# Nanobody substitutions against a MurR/RpiR family regulator

Target, a MurR/RpiR family transcriptional regulator from Bacilli: MSHNYLQKLLFPRRKHFNDTENLIADHLLKLGGDVVNKTLSSLSEEIGVSEATIFKFVKKIGFEGFQNFRISKFLLLQTSEKIFHTRVN

Starting nanobody, numbered sequentially along its chain: EVQLVESGGGTVQPGGSLRLSCEVSGTFFSILVMGWDRQAPGKQRELVATILTSGDAGYADSVKGRFAISRDKDKNTVYLEMNNLKPEDTAVYYCDVVYISRRTGLIRESWGQGTQVTVSS

Co-folded model of the target and the binder:
């Protein structure tokens, strides 16, 4: 699994996750940037859990909602660390 | 934008202790998580420990029970207390912050320049 901010946000929490939450976490980590192209409906089907469960998980880990999570992950993954640090002012 | 200033590295004998600190300053909306990575020569960077604003912490298995991460709520400062140090802990240690940019509202990650920890037999 690559090191990204999602792994760092999840790391302190995983010891408290139930099986369903771990399933969601593992899937989202595997997707990486591809999450930008996903809807709650498509993730629900892929993971085998309800949309509401995924939404609650995303809020539990600190995002305002699924769209906020999706966009943030995409932007971080598409910009190099150097470009990200120098171009964002 | 944020600046990270690490300190506390050095050389110790096996079994020794060091305390790293990292102060985060600059412009941001909020900090989501702070932590420490390390990279030994010729090896990939690995996650060592992270701490949330709630105080919940996570540790790599290789350091669990020996290292303790903490933060100062008032100063945006994170600490790593390293005890019972072993030669395999030798690495450059990087302070790491994940934050929400005040300028863009988007999540950013930044690292410090690193501080050397050397455990020599």
């Amino acid at each position: 699994m690559s090191h990204n901010y999602l792994q760092k946000l999840l790391f302190p929490r995983r010891k408290h996750f139930n099986d369903t939450e771990n399933l969601i976490a593992d899937h989202l980590l595997k997707l990486g940037g591809d999450v930008v192209n996903k809807t709650l409906s498509s993730l629900s089907e892929e993971i085998g859990v309800s949309e509401a469960t995924i939404f609650k998980f995303v809020k539990k880990i600190g995002f305002e909602g699924f769209q906020n999570f999706r966009i943030s992950k995409f932007l971080l993954l598409q910009t190099s660390e150097k470009i990200f640090h120098t171009r964002v002012n | 934008e944020v600046q990270l200033v690490e300190s506390g590295g050095g050389t110790v004998q096996p079994g020794g202790s060091l305390r790293l600190s990292c102060e985060v300053s600059g412009t941001f909306f909020s900090i989501l998580v702070m932590g420490w990575d390390r990279q030994a020569p010729g090896k990939q960077r690995e996650l060592v420990a992270t701490i949330l604003t709630s105080g919940d912490a996570g540790y790599a298995d290789s350091v669990k029970g020996r290292f303790a991460i903490s933060r100062d709520k008032d100063k945006n400062t994170v600490y790593l207390e390293m005890n019972n140090l072993k030669p395999e802990d030798t690495a450059v240690y990087y302070c790491d912050v994940v934050y929400i940019s005040r300028r863009t509202g988007l999540i950013r990650e930044s690292w410090g320049q690193g501080t050397q920890v050397t455990v020599s037999s």

The structures and binding changes described here are computed predictions for each variant, not measurements.

## p.Leu32Arg and p.Arg103Phe

The nanobody substitutions p.Leu32Arg and p.Arg103Phe leave the modelled interaction essentially unchanged. Beforehand, Leu32 in CDR1 only grazes target Leu9, and Arg103 in CDR3 has no regular partner. The candidate cannot be placed reliably, so its contacts are unknown. The starting design remains the baseline, the best design so far.

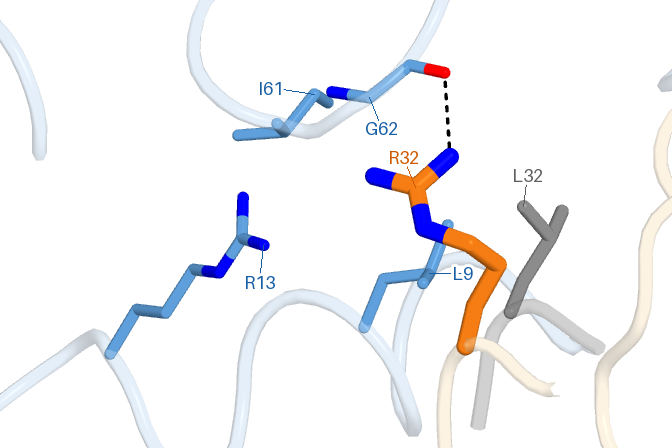
The nanobody's p.Leu32Arg (old side chain gray, new orange) beside target Leu9, Arg13, Ile61 and Gly62 (blue). Here and below, any dashes link polar atoms that lie close in one sampled model; some don't hold up in repeat predictions, and the text doesn't count them.

## p.Ser54Glu, p.Gly105His, p.Ile107Val and p.Glu109Tyr

Together, p.Ser54Glu, p.Gly105His, p.Ile107Val and p.Glu109Tyr are predicted to stabilize the complex greatly. In CDR3, Tyr109 trades a salt bridge with target Lys8 for broad aromatic packing against target His3, Tyr5 and Lys8. Where glycine had no partner, His105 hydrogen-bonds to target Glu64 and makes a backbone hydrogen bond with target Asn68. Val107 still rests on target Tyr5 and Phe63 and adds a backbone hydrogen bond with target Ser72. Position 54 in CDR2 stays unengaged.

The nanobody also shifts, gaining a hydrogen bond from its Asp56 to target His16 while loosening at target Phe11 and Leu75. No substitution can be credited alone, and all four enter the baseline.

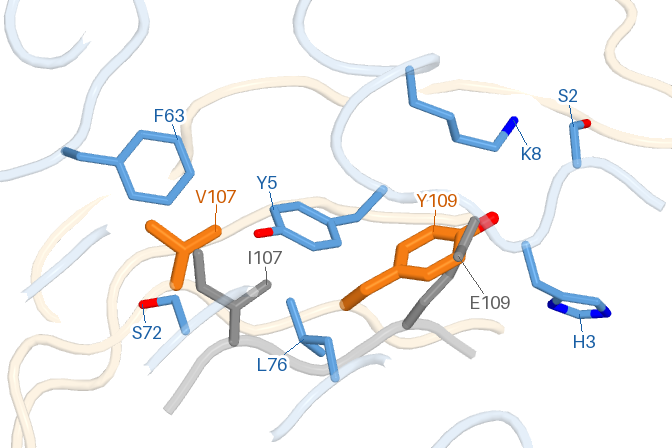
Substitutions p.Glu109Tyr and p.Ile107Val with target His3, Tyr5, Lys8, Phe63 and Ser72.

## p.His105Gly and p.Tyr109Glu

The modelled interaction gets weaker with the reversions p.His105Gly and p.Tyr109Glu. Gly105 keeps the backbone bond with target Asn68 but has no side chain to reach target Glu64. Glu109 regains its salt bridge with target Lys8 and loses target His3. Restoring the charge pair apparently does not repay the loss of two rings, so the baseline stands.

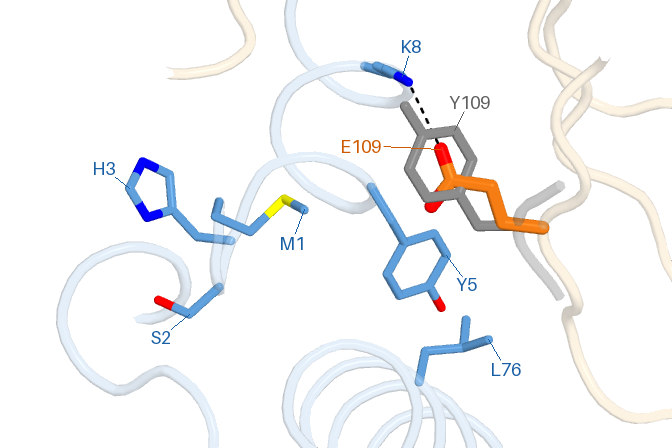
Substitution p.Tyr109Glu with target His3, Tyr5 and Lys8.

## p.Asp96Gly and p.Tyr109Trp

Combining p.Asp96Gly with p.Tyr109Trp is predicted to destabilize the complex severely. Both CDR3 positions meet target Lys8 in the baseline, Asp96 through a salt bridge. Glycine may leave a gap, and tryptophan may crowd the site, but the candidate has no dependable pose to confirm either. It is discarded.

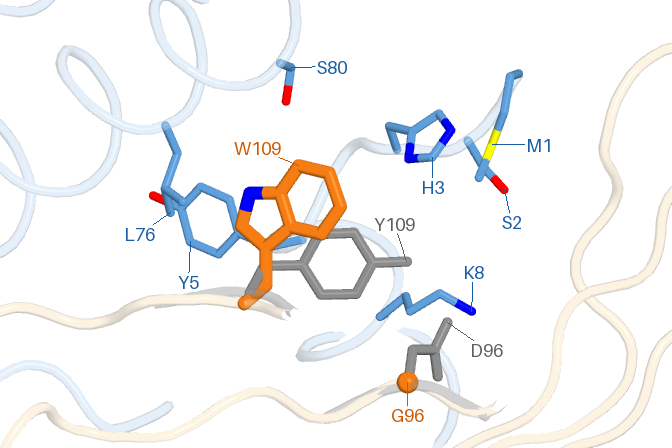
Substitutions p.Tyr109Trp and p.Asp96Gly, overlaid on the baseline pose, with target His3, Tyr5 and Lys8.

## p.Asp56Ser, p.Ala57Thr, p.Val107Leu and p.Tyr109Glu

With p.Asp56Ser, p.Ala57Thr, p.Val107Leu and p.Tyr109Glu, the modelled interaction gets much weaker. These disturb two regions at once: the CDR2 hydrogen bonds with target Lys15 and His16, and the CDR3 packing around target Tyr5. The new arrangement is too uncertain to assign a cause, and the baseline is kept.

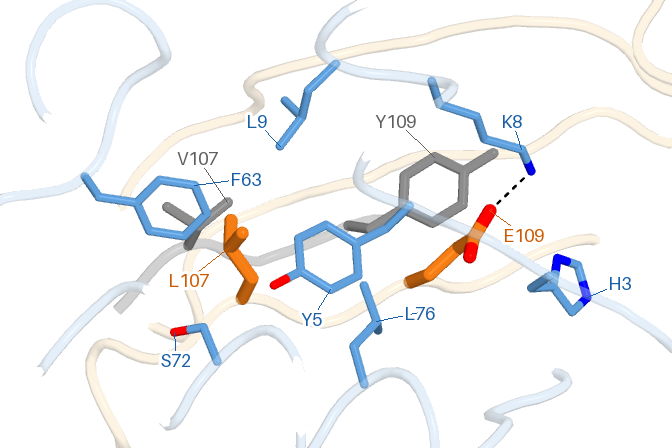
Substitutions p.Tyr109Glu and p.Val107Leu with target Tyr5, Lys8, Phe63 and Ser72.

## p.Asp96Leu and p.Tyr109Phe

A large destabilization is predicted for p.Asp96Leu with p.Tyr109Phe. Leucine removes a carboxylate and phenylalanine a hydroxyl, leaving two nonpolar side chains where target Lys8 may need polar company. That reading is tentative because no reliable pose emerges. Neither is retained.

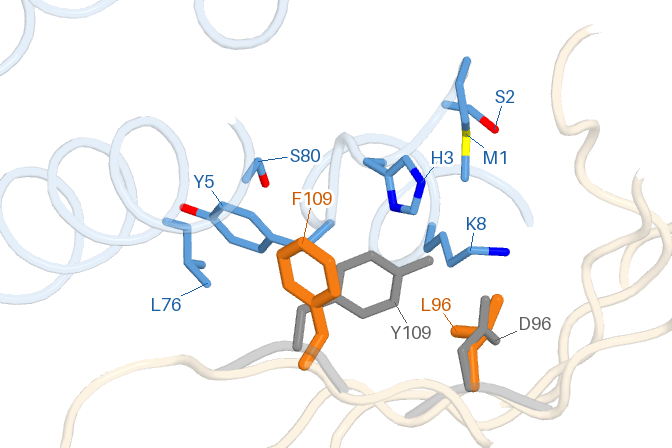
Substitutions p.Tyr109Phe and p.Asp96Leu, overlaid on the baseline pose, with target His3, Tyr5 and Lys8.

## p.Gly58Ala and p.Val98Ile

The modelled interaction gets stronger with p.Gly58Ala and p.Val98Ile, each of which adds one carbon. In CDR2, Ala58 settles against target Phe11 and Pro12, which glycine only brushed. In CDR3, Ile98 extends valine's contact with target Tyr5 and Lys8 to target Leu9. Nanobody Leu32 gains a backbone hydrogen bond with target Arg13, while nanobody Val107 leaves target Tyr5. Better filling of nonpolar gaps probably explains the gain, and the candidate becomes the baseline.

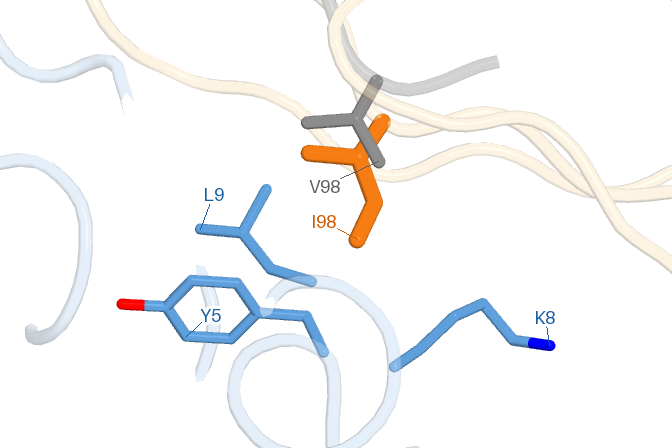
Substitution p.Val98Ile with target Tyr5, Lys8 and Leu9.

## p.Tyr99Gln and p.Ser110Glu

The pair p.Tyr99Gln and p.Ser110Glu is predicted to destabilize the complex sharply. Neither CDR3 position touches the target consistently, before or after. Nanobody Leu32 loses its bond with target Arg13 and nanobody Leu106 picks up target Leu75, but the contacts do not explain so large a drop. The baseline is unchanged.

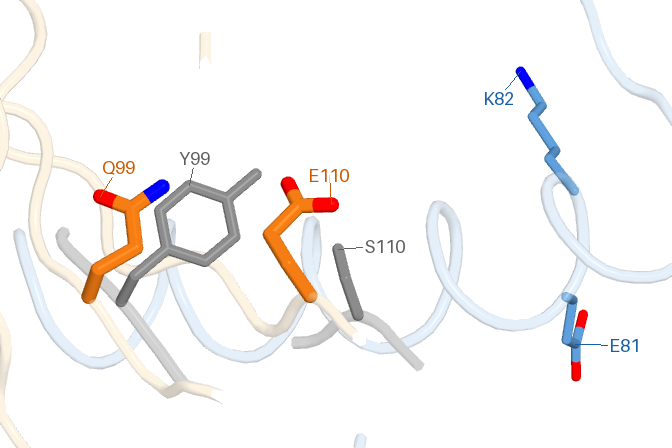
Substitutions p.Ser110Glu and p.Tyr99Gln with target Glu81 and Lys82.

## p.Leu32Glu, p.Asp56Trp and p.Tyr109His

Introducing p.Leu32Glu, p.Asp56Trp and p.Tyr109His makes the modelled interaction far weaker. Charge replaces a leucine lying against target Leu9, a bulky ring replaces the aspartate bonded to target His16, and the ring over target Tyr5 shrinks. Any could contribute, since the candidate's placement is unresolved. It is set aside.

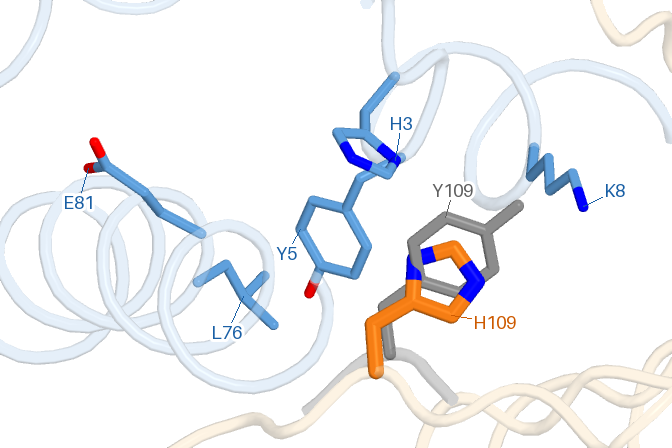
Substitution p.Tyr109His with target His3, Tyr5 and Lys8.

## p.Val33Asp, p.Ile98Trp, p.His105Asn and p.Tyr109Asn

The set p.Val33Asp, p.Ile98Trp, p.His105Asn and p.Tyr109Asn is predicted to destabilize the complex heavily. In CDR1, Asp33 abandons valine's packing on target Leu9 and Pro12, a nonpolar surface ill suited to charge. Trp98 retains only target Lys8, Asn109 retains only target Tyr5, and Asn105 loses target Glu64. The nanobody moves, and its Leu32 disengages too. This widespread loss of packing is the likely cause, and the baseline holds.

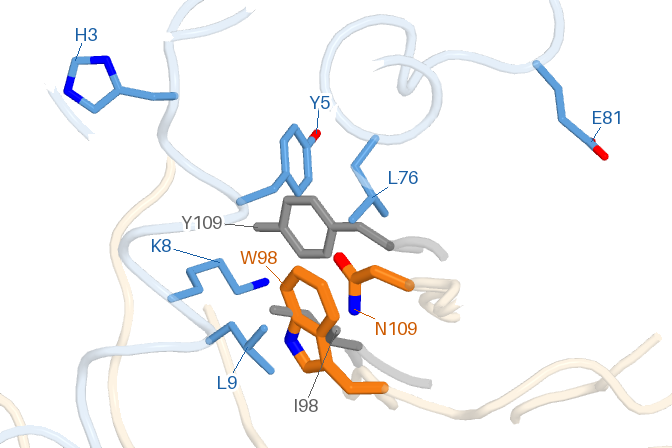
Substitutions p.Tyr109Asn and p.Ile98Trp with target His3, Tyr5, Lys8 and Leu9.

## p.Arg108Ala and p.Tyr109Glu

The modelled interaction gets weaker under p.Arg108Ala and p.Tyr109Glu. Position 108 in CDR3 skims target Leu76 with either residue. Glu109 forms a salt bridge with target Lys8 but gives up tyrosine's packing, again suggesting that coverage matters more here than charge. Neither is adopted.

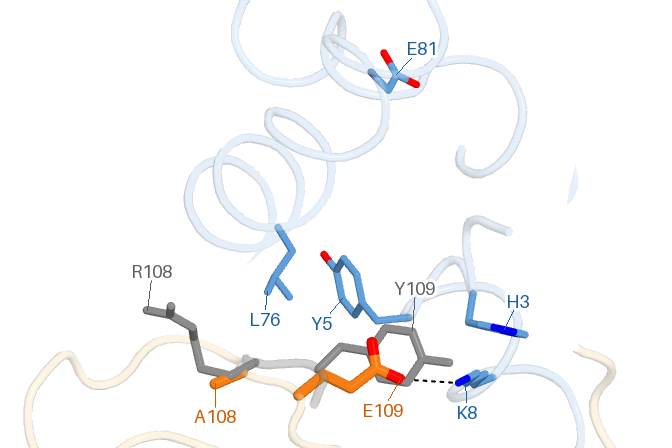
Substitutions p.Tyr109Glu and p.Arg108Ala with target His3, Tyr5, Lys8 and Leu76.

## p.Asp56Lys, p.Arg108Lys and p.Ser110Gly

Jointly, p.Asp56Lys, p.Arg108Lys and p.Ser110Gly are predicted to destabilize the complex. Lys56 still touches target His16 but loses aspartate's hydrogen bond to it and the contact with target Lys15, whose positive charge may repel it. Positions 108 and 110 remain marginal, and nanobody Leu32 loses its bond with target Arg13. The baseline stays.

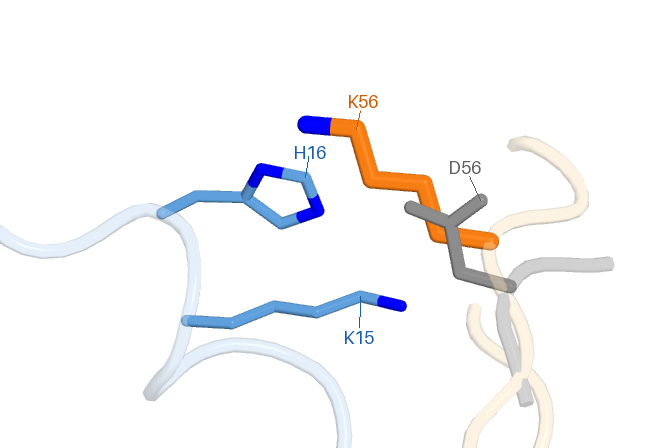
Substitution p.Asp56Lys with target Lys15 and His16.

## p.Leu32Glu, p.Ile98Thr, p.Tyr99Ile and p.Tyr109Val

A weaker modelled interaction follows p.Leu32Glu, p.Ile98Thr, p.Tyr99Ile and p.Tyr109Val. In a shifted pose, Glu32 exchanges packing for a salt bridge with target Arg13, and Val109 forms backbone hydrogen bonds with target Leu75 and Leu77. However, Thr98 and Val109 both lose target Tyr5, and nanobody His105 loses its bond with target Asn68. Position 99 stays out of contact. The new bonds seem insufficient compensation, and the candidate is dropped.

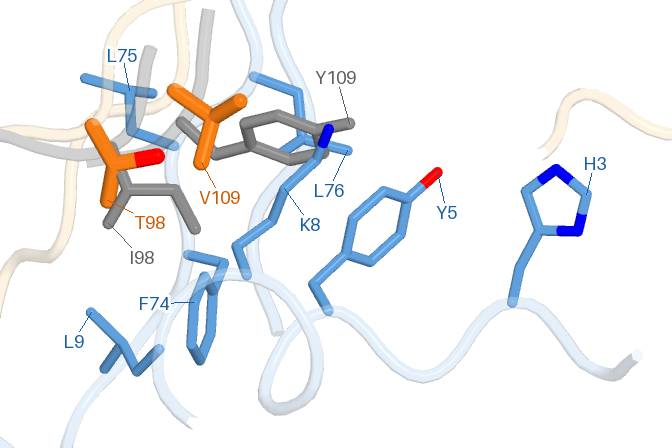
Substitutions p.Tyr109Val and p.Ile98Thr with target Tyr5, Lys8, Leu9, Leu75 and Leu76.

## p.Tyr59Asn, p.Leu106Phe, p.Arg108Leu and p.Tyr109Arg

The combination p.Tyr59Asn, p.Leu106Phe, p.Arg108Leu and p.Tyr109Arg is predicted to destabilize the complex strongly. In CDR3, Phe106 adds target Leu75 to leucine's contact with target Ile71, while position 108 and position 59 in CDR2 remain peripheral. Arg109 keeps target Tyr5 but loses target His3 and Lys8, perhaps through repulsion from the lysine. The pose shifts, and the baseline is retained.

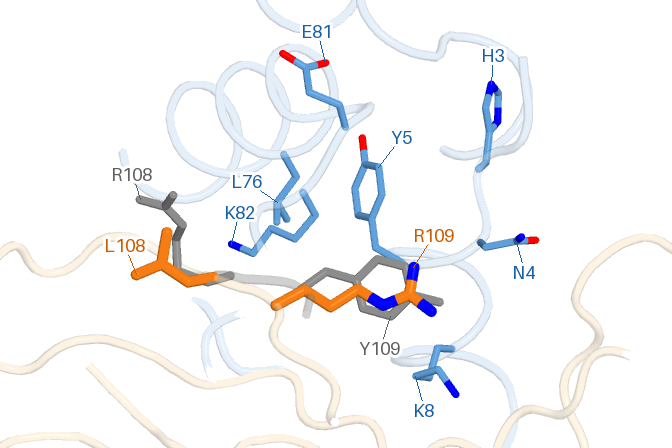
Substitutions p.Tyr109Arg and p.Arg108Leu with target His3, Tyr5, Lys8 and Leu76.

## p.Val33Ala, p.Leu52Ala and p.Asp96Tyr

The substitutions p.Val33Ala, p.Leu52Ala and p.Asp96Tyr are predicted to stabilize the complex. Ala33 touches the target more lightly than valine, while Ala52 in CDR2 preserves leucine's contacts with target Pro12 and Arg13. Tyr96 lies against target Lys8 without aspartate's salt bridge, so that bridge is dispensable here. Unlike glycine or leucine, tyrosine offers lysine both a ring and a hydroxyl.

Elsewhere in the nanobody, Thr50 hydrogen-bonds to the backbone of target Lys8, Tyr109 also hydrogen-bonds to that lysine, and Glu54 forms a salt bridge with target Arg13, although His105 no longer packs against target Glu64. The smaller side chains may allow a closer approach, but their effects are not isolated. All three join the baseline.

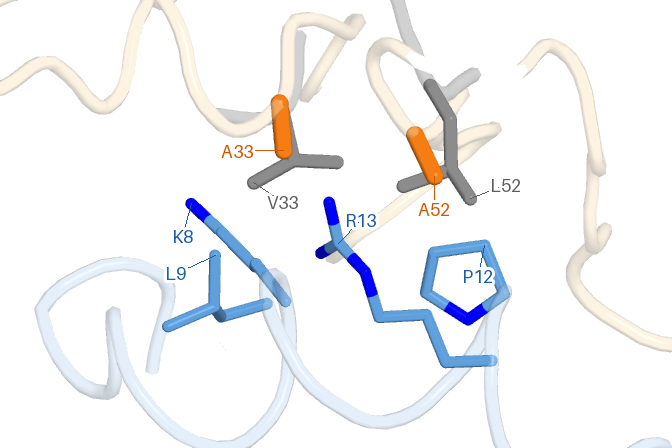
Substitutions p.Val33Ala and p.Leu52Ala with target Lys8, Leu9, Pro12 and Arg13.

## p.Thr50Asp and p.Tyr59Arg

The modelled interaction gets much weaker with p.Thr50Asp and p.Tyr59Arg in CDR2. Thr50 bonds to the backbone of target Lys8 and nestles against target Phe11 and Pro12, while Tyr59 only grazes that phenylalanine. Charge may suit this nonpolar patch poorly, though no trustworthy pose is available. The baseline stands.

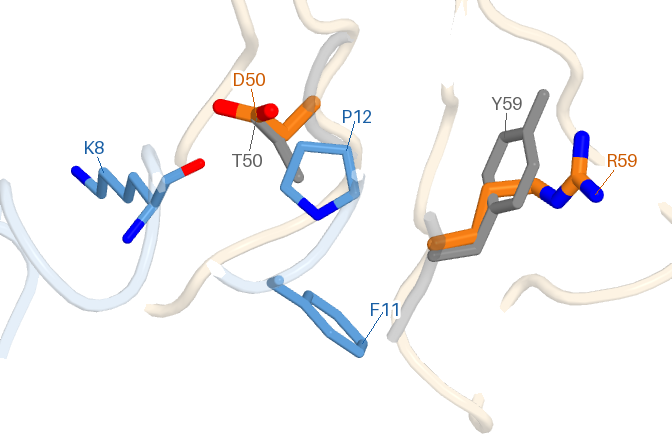
Substitutions p.Thr50Asp and p.Tyr59Arg, overlaid on the baseline pose, with target Lys8, Phe11 and Pro12.

## p.Asp56Leu and p.Ile98Gln

Pairing p.Asp56Leu with p.Ile98Gln is predicted to destabilize the complex markedly. Leucine cannot reproduce aspartate's hydrogen bond to target His16, and glutamine brings an amide to where isoleucine packs against target Tyr5 and Leu9. Both are plausible mismatches, but the pose is undetermined. Neither is kept.

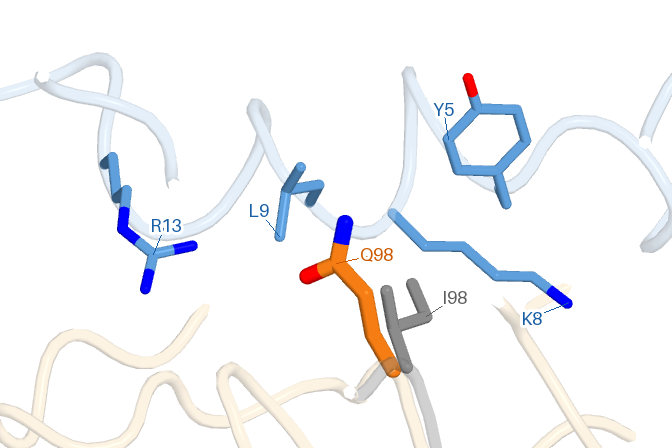
Substitution p.Ile98Gln, overlaid on the baseline pose, with target Tyr5, Lys8, Leu9 and Arg13.

## The final design and the target's preferences

The best design overall is the baseline completed by p.Val33Ala, p.Leu52Ala and p.Asp96Tyr. Its modelled interaction is far stronger than the starting nanobody's, and its interface is predicted with moderate confidence.

Final sequence: EVQLVESGGGTVQPGGSLRLSCEVSGTFFSILAMGWDRQAPGKQRELVATIATEGDAAYADSVKGRFAISRDKDKNTVYLEMNNLKPEDTAVYYCYVIYISRRTHLVRYSWGQGTQVTVSS

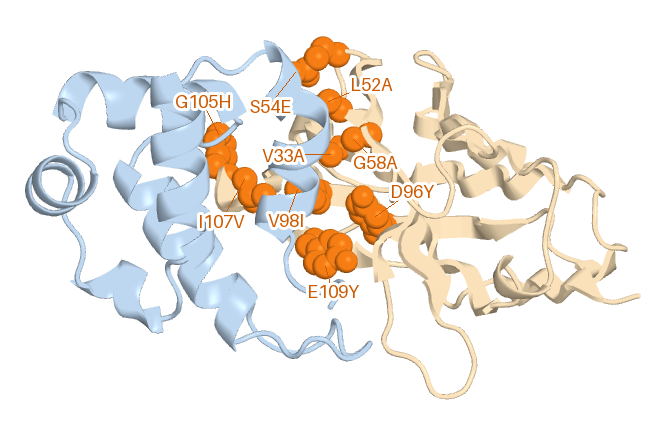
The final complex, with the target pale blue, the nanobody pale orange and side chains that differ from the start as orange spheres.

The predictions favor a binder that surrounds target Tyr5, Lys8 and Leu9. The nanobody does this with tyrosines at 96 and 109, a moderately sized hydrophobic isoleucine at 98, Leu32 against the target leucine, and its framework Asp37 paired with the lysine. Target Phe11 and Pro12 suit compact, uncharged residues such as nanobody Thr50, Ala52 and Ala58. Target Arg13, Lys15 and His16 suit acidic partners, supplied by nanobody Glu54 and Asp56. Nanobody His105 and Val107 add backbone hydrogen bonds with target Asn68 and Ser72.

Because substitutions come in groups, these preferences are inferences. The predictions argue against charge at nanobody positions 33 and 50, polar or oversized residues at 98, and removing the acid at 56. Above all, they favor keeping Tyr109, since every candidate that replaces it has a weaker modelled interaction, even when a salt bridge forms in its place.